# Varying a minibinder against a Streptomyces UTRA domain

The target is a UTRA domain-containing protein from an unclassified Streptomyces.

Target sequence: MAERLAIEPGSAVMKTEYVFLADGQPIQSSVSYEPLDLTEGAEIELPEEGRYTNTGVITRMDAIDVHITRVSEEVTIRPPRAAESDLLQIEPGVHVFHIRRTFSTDERPVETADIIIPGDRYSLTYEFRVTDEDDPATV

Starting minibinder: KLKVDIEISFLDEDPNEEVFKELVKALEKILKKYSDDYEIKQLNDKKVSAEFWIDEDDIYFYRQDLMNLMESMGSDFKVKIVIYEEN

Structure prediction before any mutation:
Amino acid sequence: MAERLAIEPGSAVMKTEYVFLADGQPIQSSVSYEPLDLTEGAEIELPEEGRYTNTGVITRMDAIDVHITRVSEEVTIRPPRAAESDLLQIEPGVHVFHIRRTFSTDERPVETADIIIPGDRYSLTYEFRVTDEDDPATV
Amino acid sequence: KLKVDIEISFLDEDPNEEVFKELVKALEKILKKYSDDYEIKQLNDKKVSAEFWIDEDDIYFYRQDLMNLMESMGSDFKVKIVIYEEN
Repeated sequence: MAERLAIEPGSAVMKTEYVFLADGQPIQSSVSYEPLDLTEGAEIELPEEGRYTNTGVITRMDAIDVHITRVSEEVTIRPPRAAESDLLQIEPGVHVFHIRRTFSTDERPVETADIIIPGDRYSLTYEFRVTDEDDPATV
Repeated sequence: KLKVDIEISFLDEDPNEEVFKELVKALEKILKKYSDDYEIKQLNDKKVSAEFWIDEDDIYFYRQDLMNLMESMGSDFKVKIVIYEEN
């Protein structure tokens, strides 16, 4: 985590874990890490719709004058780990998208996340999304 | 408009040339839907890069097409995407 956030090892981070539901079924999990001294007392916890559901991070950071100008993602497909299968109720043989996403300002990374999306639920999550005009950089 | 840089890498030691060629064709088909000004380059026998400009309103749909492409090609790819604001 320290390398992804460009901070010294052992630096304090805020870890937030999310599980997103559609019609009561888990469709995505996310583990988000933020430098603690950057976001203290300013978190807004809102469910986000659609794929890459952490658009609330951009809104929350803007509220404290942290302007995100860059999104970097590494996307791979792999078998789920046992904990991921349990959390997301993944059937045998179903792969997951693993997304390592980092939000940055012009000066530094400000949030990094590990996002897990089961492959058999990806299309349902994205096809029902109504257009959200407030967050064009959410990728 | 937003600028998007994509890099797709094969994780296999011996990538299939036919699969690689299909990837490049499929990627170009996606980019033509969303951009009049794009560039695709094969960096080596395992890597393809692309850069293009896209309307902010199209980001969600472009990402959906890209994720569908990855799913259709299987698990031996890594995709790195960087999106920038442009002034």

All structures and binding outcomes here are computed predictions, not laboratory measurements.

## The binder's second helix and fourth strand

If the binder undergoes p.Arg63Glu + p.Lys78Asp, its complex with the target is predicted to form far less readily than that of the parent, the best design so far. In the parent, Arg63 on helix 2 and Lys78 on strand 4 form salt bridges with target Glu73 and Glu74, respectively. The variant has no reliable pose, plausibly because both attractions become repulsions.

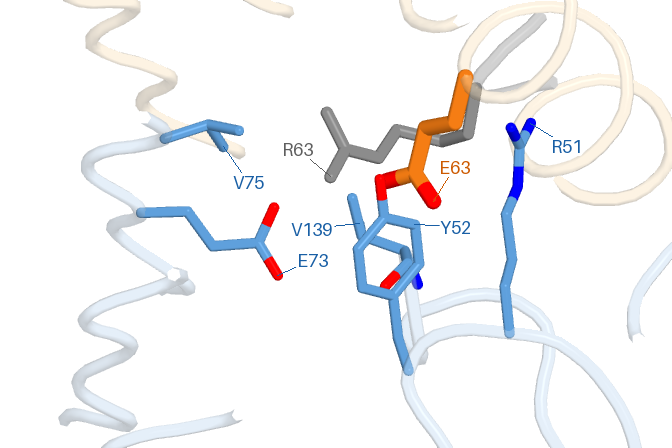
Binder p.Arg63Glu, laid onto the parent's pose near target Glu73 and Val75, with the old side chain gray, the new one orange and target residues blue. Each close-up shows one of several predicted models, with close polar atoms joined by dashes; the text counts only contacts that most of the models share.

The pair p.Glu56Arg + p.Met67Glu is evaluated for its effect on binding, and the computed call is strongly unfavorable. On binder helix 2, Glu56 has no lasting target contact, while Met67 rests against target Phe97 and Tyr122. Forcing a charge into that aromatic patch may explain why no dependable complex emerges, though neither mutation is tested alone.

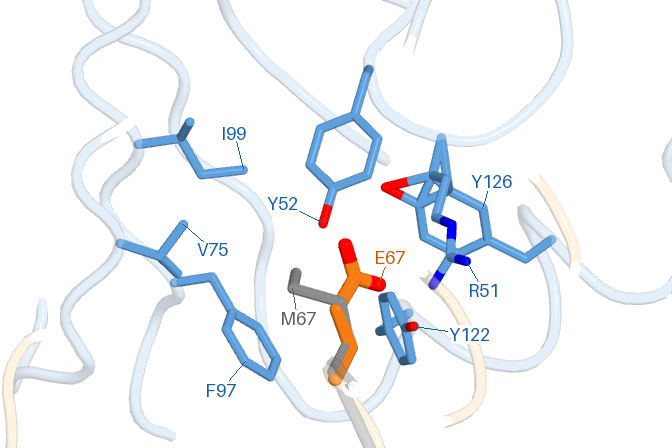
Binder p.Met67Glu, laid onto the parent's pose near target Phe97, Ile99 and Tyr122.

For the p.Phe61Tyr + p.Glu71Ser variant, the predicted strength of binding persists, and the parent is kept. Binder Tyr61 packs against target Tyr126, where Phe61 has no steady contact. Farther along the helix, Ser71 only grazes target Ile77, Phe97 and Tyr122, much as Glu71 does. The added aromatic contact brings no evident net gain.

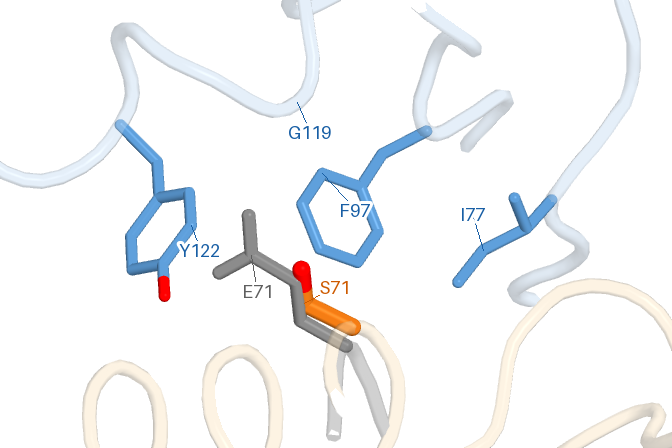
Binder p.Glu71Ser beside target Ile77, Phe97, Gly119 and Tyr122.

The binder is changed by p.Asn68Gly + p.Lys78Arg + p.Lys80Arg. What follows for predicted binding is severe impairment, with no trustworthy pose. In the parent, Asn68 brushes target Tyr122, and both strand lysines lie against target Glu74. The charges are preserved, so these contacts offer no clear explanation, although glycine could weaken the helix.

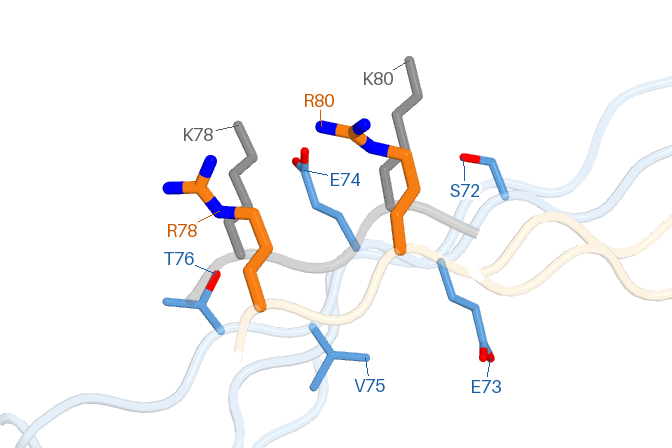
Binder p.Lys78Arg + p.Lys80Arg near target Glu74 and Thr76.

With p.Glu56Gln + p.Phe61Arg + p.Gln64Glu, the modelled direction of binding is steeply downward. Of these helix residues, only Gln64 has a steady contact in the parent, against target Tyr126. New charges near that ring may be poorly accommodated, but the variant cannot be placed reliably and the cause stays open.

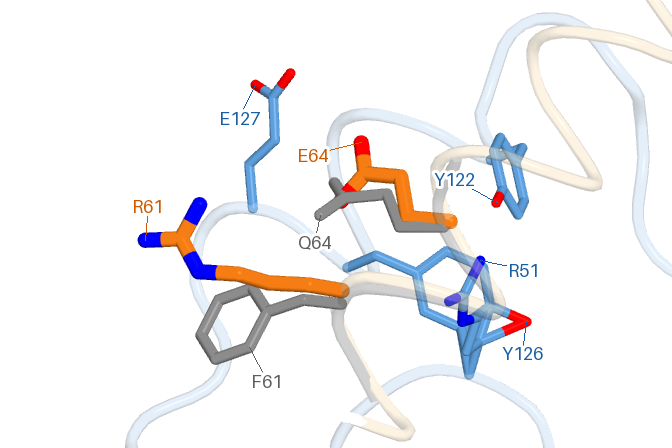
Binder p.Gln64Glu + p.Phe61Arg, laid onto the parent's pose near target Tyr122 and Tyr126.

## Side chains along the paired strands

With p.Lys78Arg introduced alone, predicted affinity holds steady, and the parent stays. Like lysine, binder Arg78 lies against target Glu74 and Thr76 and forms a salt bridge with Glu74. Either long, positive side chain seems to serve, so this mutation alone does not account for the earlier loss in the triple variant containing it.

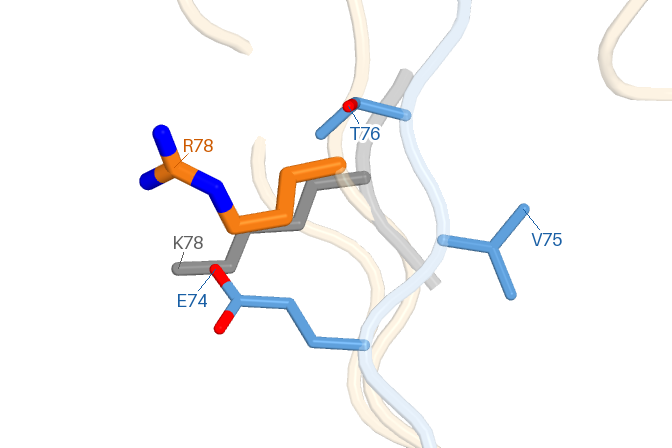
Binder p.Lys78Arg beside target Glu74, Val75 and Thr76.

If the binder undergoes p.Val82Glu, the complex is expected to form more readily. Val82, on binder strand 4, merely packs against target Arg70 and Ser72. Glutamate keeps the packing on Ser72, hydrogen-bonds to it and forms a salt bridge with Arg70. Matching these polar neighbors probably explains the gain, and this variant becomes the parent.

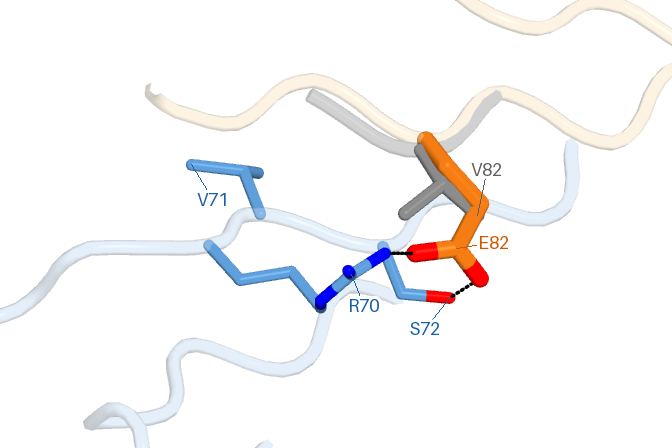
Binder p.Val82Glu beside target Arg70, Val71 and Ser72.

## Around target Glu73 and Arg70

For p.Arg63Met + p.Tyr84Phe, the computed verdict on binding is strongly unfavorable, and no convincing pose is found. In the parent, Arg63 pairs with target Glu73 and leans on Tyr126, while Tyr84 packs against target Arg70. Phenylalanine keeps the ring but methionine cannot keep the salt bridge, making position 63 the likelier cause.

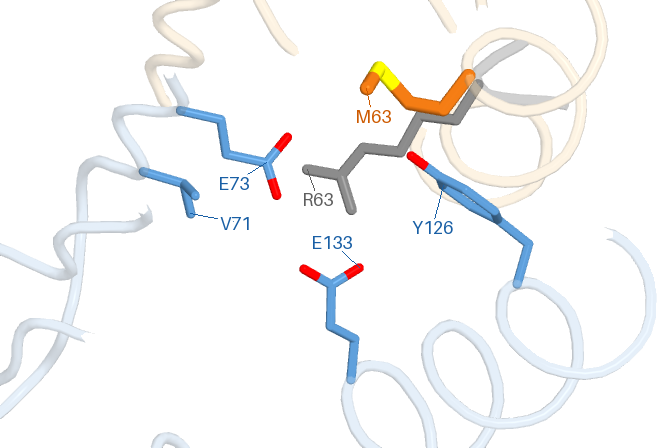
Binder p.Arg63Met, laid onto the parent's pose near target Glu73 and Tyr126.

For the p.Arg63Gln variant, the predicted strength of binding shrinks sharply. Neutral glutamine gives up the salt bridge and only skims target Glu73 and Tyr122. Binder Met67 gains contact with target Ile99, but binder Glu82 loses its bonds to target Arg70 and Ser72. This single mutation suggests that the charge pair at position 63 helps seat the wider interface.

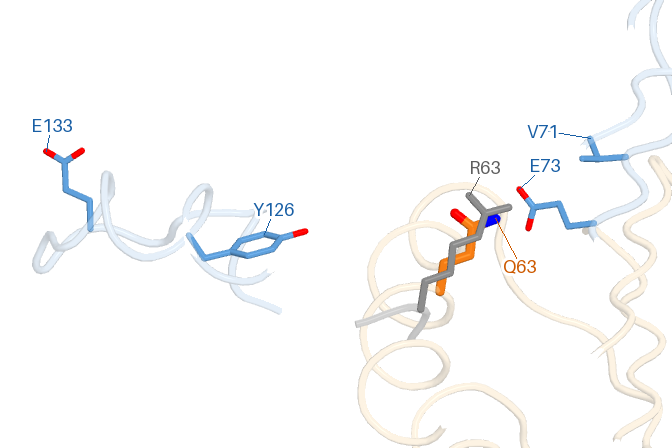
Binder p.Arg63Gln near target Val71, Glu73 and Tyr126.

The binder is changed by p.Glu82Asn, and what follows for modelled binding is impairment. Asparagine hydrogen-bonds to target Arg70 and Ser72 but lacks glutamate's salt bridge and packing. Meanwhile, binder Phe61 takes over from Arg63 against target Tyr126. Hydrogen bonds alone appear not to replace a long, charged side chain here.

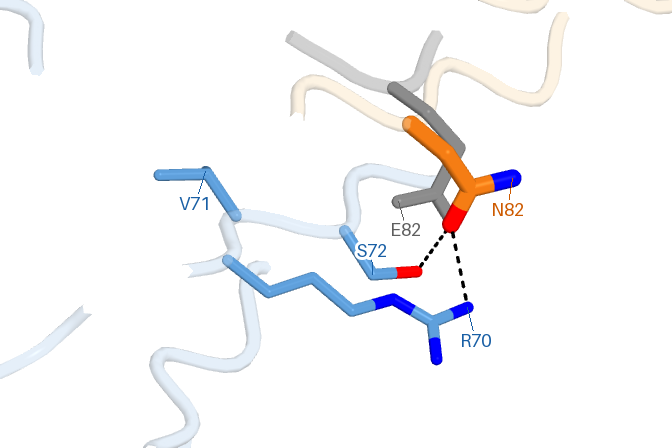
Binder p.Glu82Asn beside target Arg70, Val71 and Ser72.

Under p.Arg63Tyr + p.Lys78Ser + p.Ile81Lys, predicted binding heads far downward, leaving no credible pose. The mutations remove the positive partners of target Glu73 and Glu74. They also put a charge at binder position 81, whose backbone pairs with that of target Glu73. Any of these could contribute.

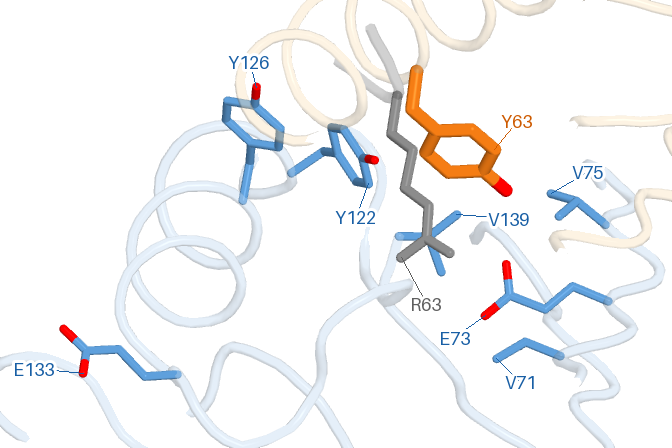
Binder p.Arg63Tyr near target Glu73, Tyr122 and Tyr126.

## The hydrophobic patch and its polar rim

With p.Gln64Val + p.Glu71Asp + p.Val79Ser introduced, predicted affinity falls steeply, and the binder's placement is uncertain. The parent's Gln64 and Glu71 touch the target only lightly, around its Tyr122, while Val79 makes a backbone hydrogen bond to target Val75. Those contacts explain little. Valine and aspartate suit helices poorly, however, and serine makes the strand position polar.

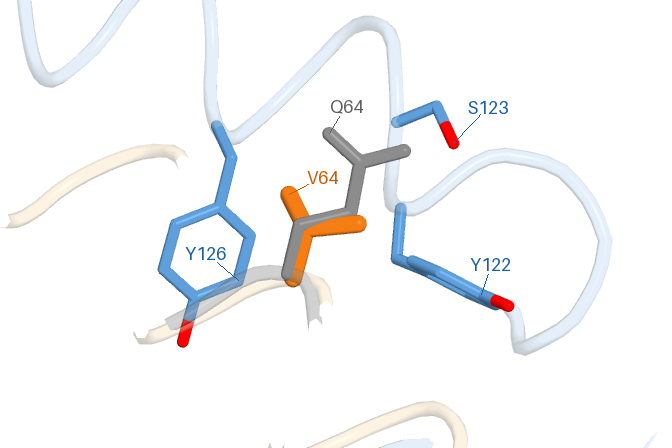
Binder p.Gln64Val, laid onto the parent's pose near target Tyr122, Ser123 and Tyr126.

If the binder undergoes p.Met70Leu + p.Val79Ala, the complex is predicted to form more readily. On the helix, Met70 packs against target Val75, Thr76 and Ile77, whereas Leu70 keeps only Val75. Ala79 retains the backbone bond to Val75.

Elsewhere, binder Phe61 replaces Arg63 against target Tyr126, binder Glu71 settles against target Phe97, and binder Lys80 leaves target Glu74. The more compact side chains may let the helix seat better, though neither can be credited alone. Both pass into the new parent.

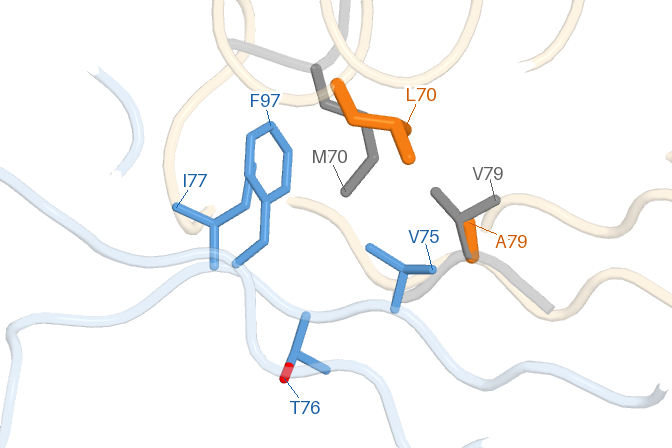
Binder p.Met70Leu + p.Val79Ala near target Val75, Thr76, Ile77 and Phe97.

The combination p.Phe61Leu + p.Arg63Gly + p.Glu82Asp is evaluated for binding, and the computed call is unfavorable. Binder Leu61 still packs against target Tyr126, and Met67 gains target Ile99. Gly63 hydrogen-bonds to target Tyr122 through its backbone but cannot pair with Glu73. The shorter Asp82 bonds to target Ser72 without bridging to Arg70.

The lost salt bridges probably matter. The contacts do not explain why this drop is milder than that of p.Arg63Gln, which has a different parent.

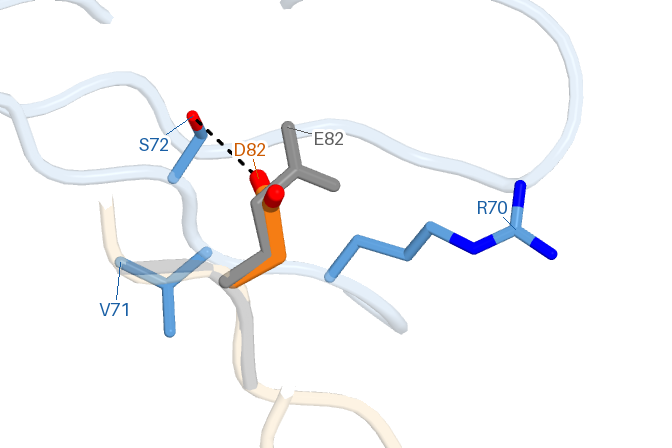
Binder p.Glu82Asp beside target Arg70, Val71 and Ser72.

For the p.Arg63Tyr + p.Ile81His variant, the expected strength of binding shrinks greatly, and no pose is dependable. The parent's Arg63 pairs with target Glu73 and hydrogen-bonds to Tyr122, although it also lies near the like-charged target Arg129. Tyrosine would relieve that repulsion but forfeit the salt bridge. A polar ring at binder position 81 might also disturb the strand pairing at target Glu73.

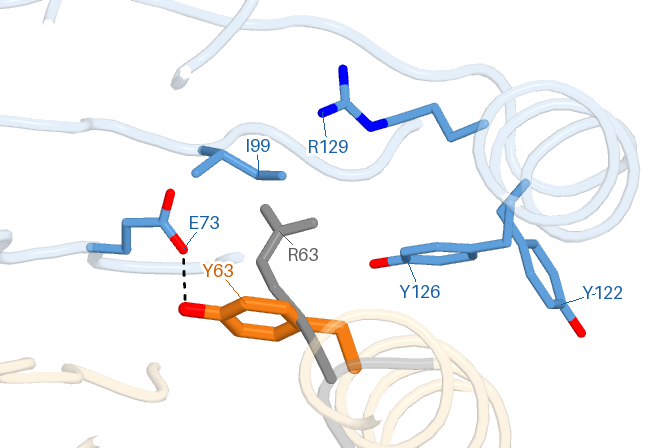
Binder p.Arg63Tyr near target Glu73, Tyr122 and Arg129.

The binder is changed by p.Tyr60Glu + p.Tyr84Ala. The predicted consequence for binding is severe impairment, without a reliable complex. In the parent, helix residue Tyr60 packs against target Tyr126 and Arg129, and strand residue Tyr84 against target Arg70. Both broad rings are lost, and one or both probably help hold the binder in place.

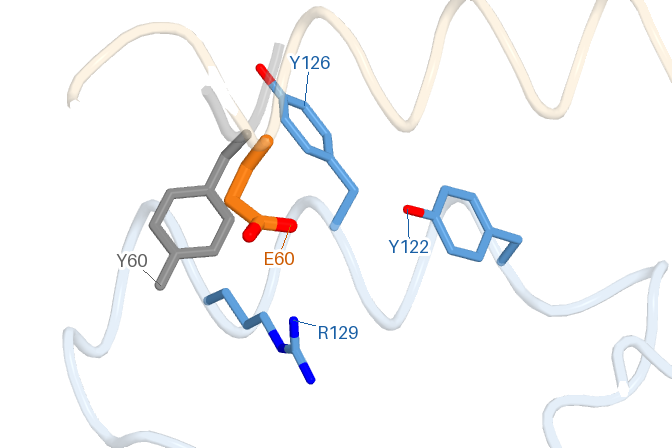
Binder p.Tyr60Glu, laid onto the parent's pose near target Tyr122, Tyr126 and Arg129.

With p.Arg63Lys + p.Glu71Leu + p.Ile83Thr, the modelled direction of binding is upward. Binder Lys63 keeps the salt bridge to target Glu73 and gives up the hydrogen bond to Tyr122, but no longer crowds target Arg129. Leu71 packs against target Gly119 as well as Phe97, and binder Met67 gains target Ile99. Thr83 preserves the backbone bond to target Val71.

Less repulsion and a nonpolar side chain against Phe97 are plausible reasons, though no mutation is isolated. All three are carried forward.

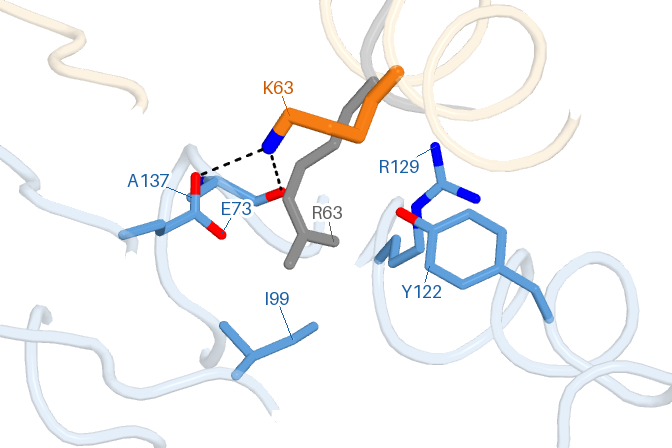
Binder p.Arg63Lys near target Glu73, Tyr122 and Arg129.

## The whole interface

The best design overall carries p.Arg63Lys + p.Met70Leu + p.Glu71Leu + p.Val79Ala + p.Val82Glu + p.Ile83Thr. It is predicted to bind far better than the starting design, through a confidently modelled interface.

Final sequence: KLKVDIEISFLDEDPNEEVFKELVKALEKILKKYSDDYEIKQLNDKKVSAEFWIDEDDIYFYKQDLMNLLLSMGSDFKAKIETYEEN

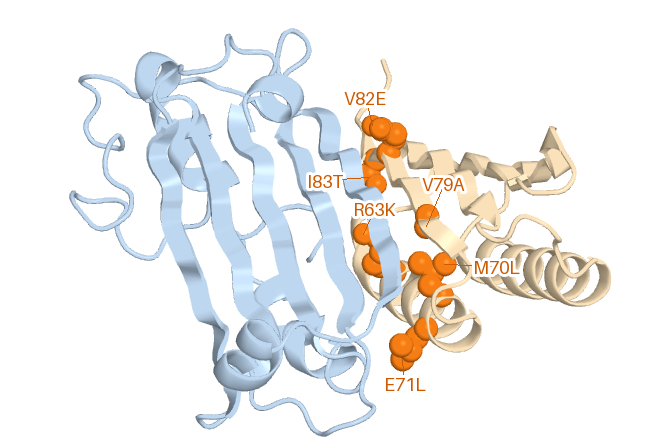
The whole final complex, with the target pale blue, the binder pale orange and side chains that differ from the start as orange spheres.

The predictions favor a binder that lays a strand along the target's strand, with backbone bonds from binder positions 79, 81, 83 and 85 to target Val75, Glu73, Val71 and Thr69. Alanine at 79 and threonine at 83 are compatible with this pairing. Around it, they favor complementary charges: lysine or arginine at binder 63 for target Glu73, either again at 78 for Glu74, and glutamate at 82 for Arg70 and Ser72.

On the helix, the models favor nonpolar side chains, with binder Met67, Leu70 and Leu71 together covering target Val75, Phe97, Ile99, Gly119 and Tyr122. Rings flank the interface, with binder Tyr60 and Phe61 against target Tyr126, and Tyr84 against target Arg70.

The clearest things to avoid, by these predictions, are losing the positive charge at binder 63 and trading Glu82 for a shorter, neutral residue. Evidence from combined mutations also cautions against acids at 67 or 78, polar replacements for Ile81, and removing the rings at 60 and 84 together.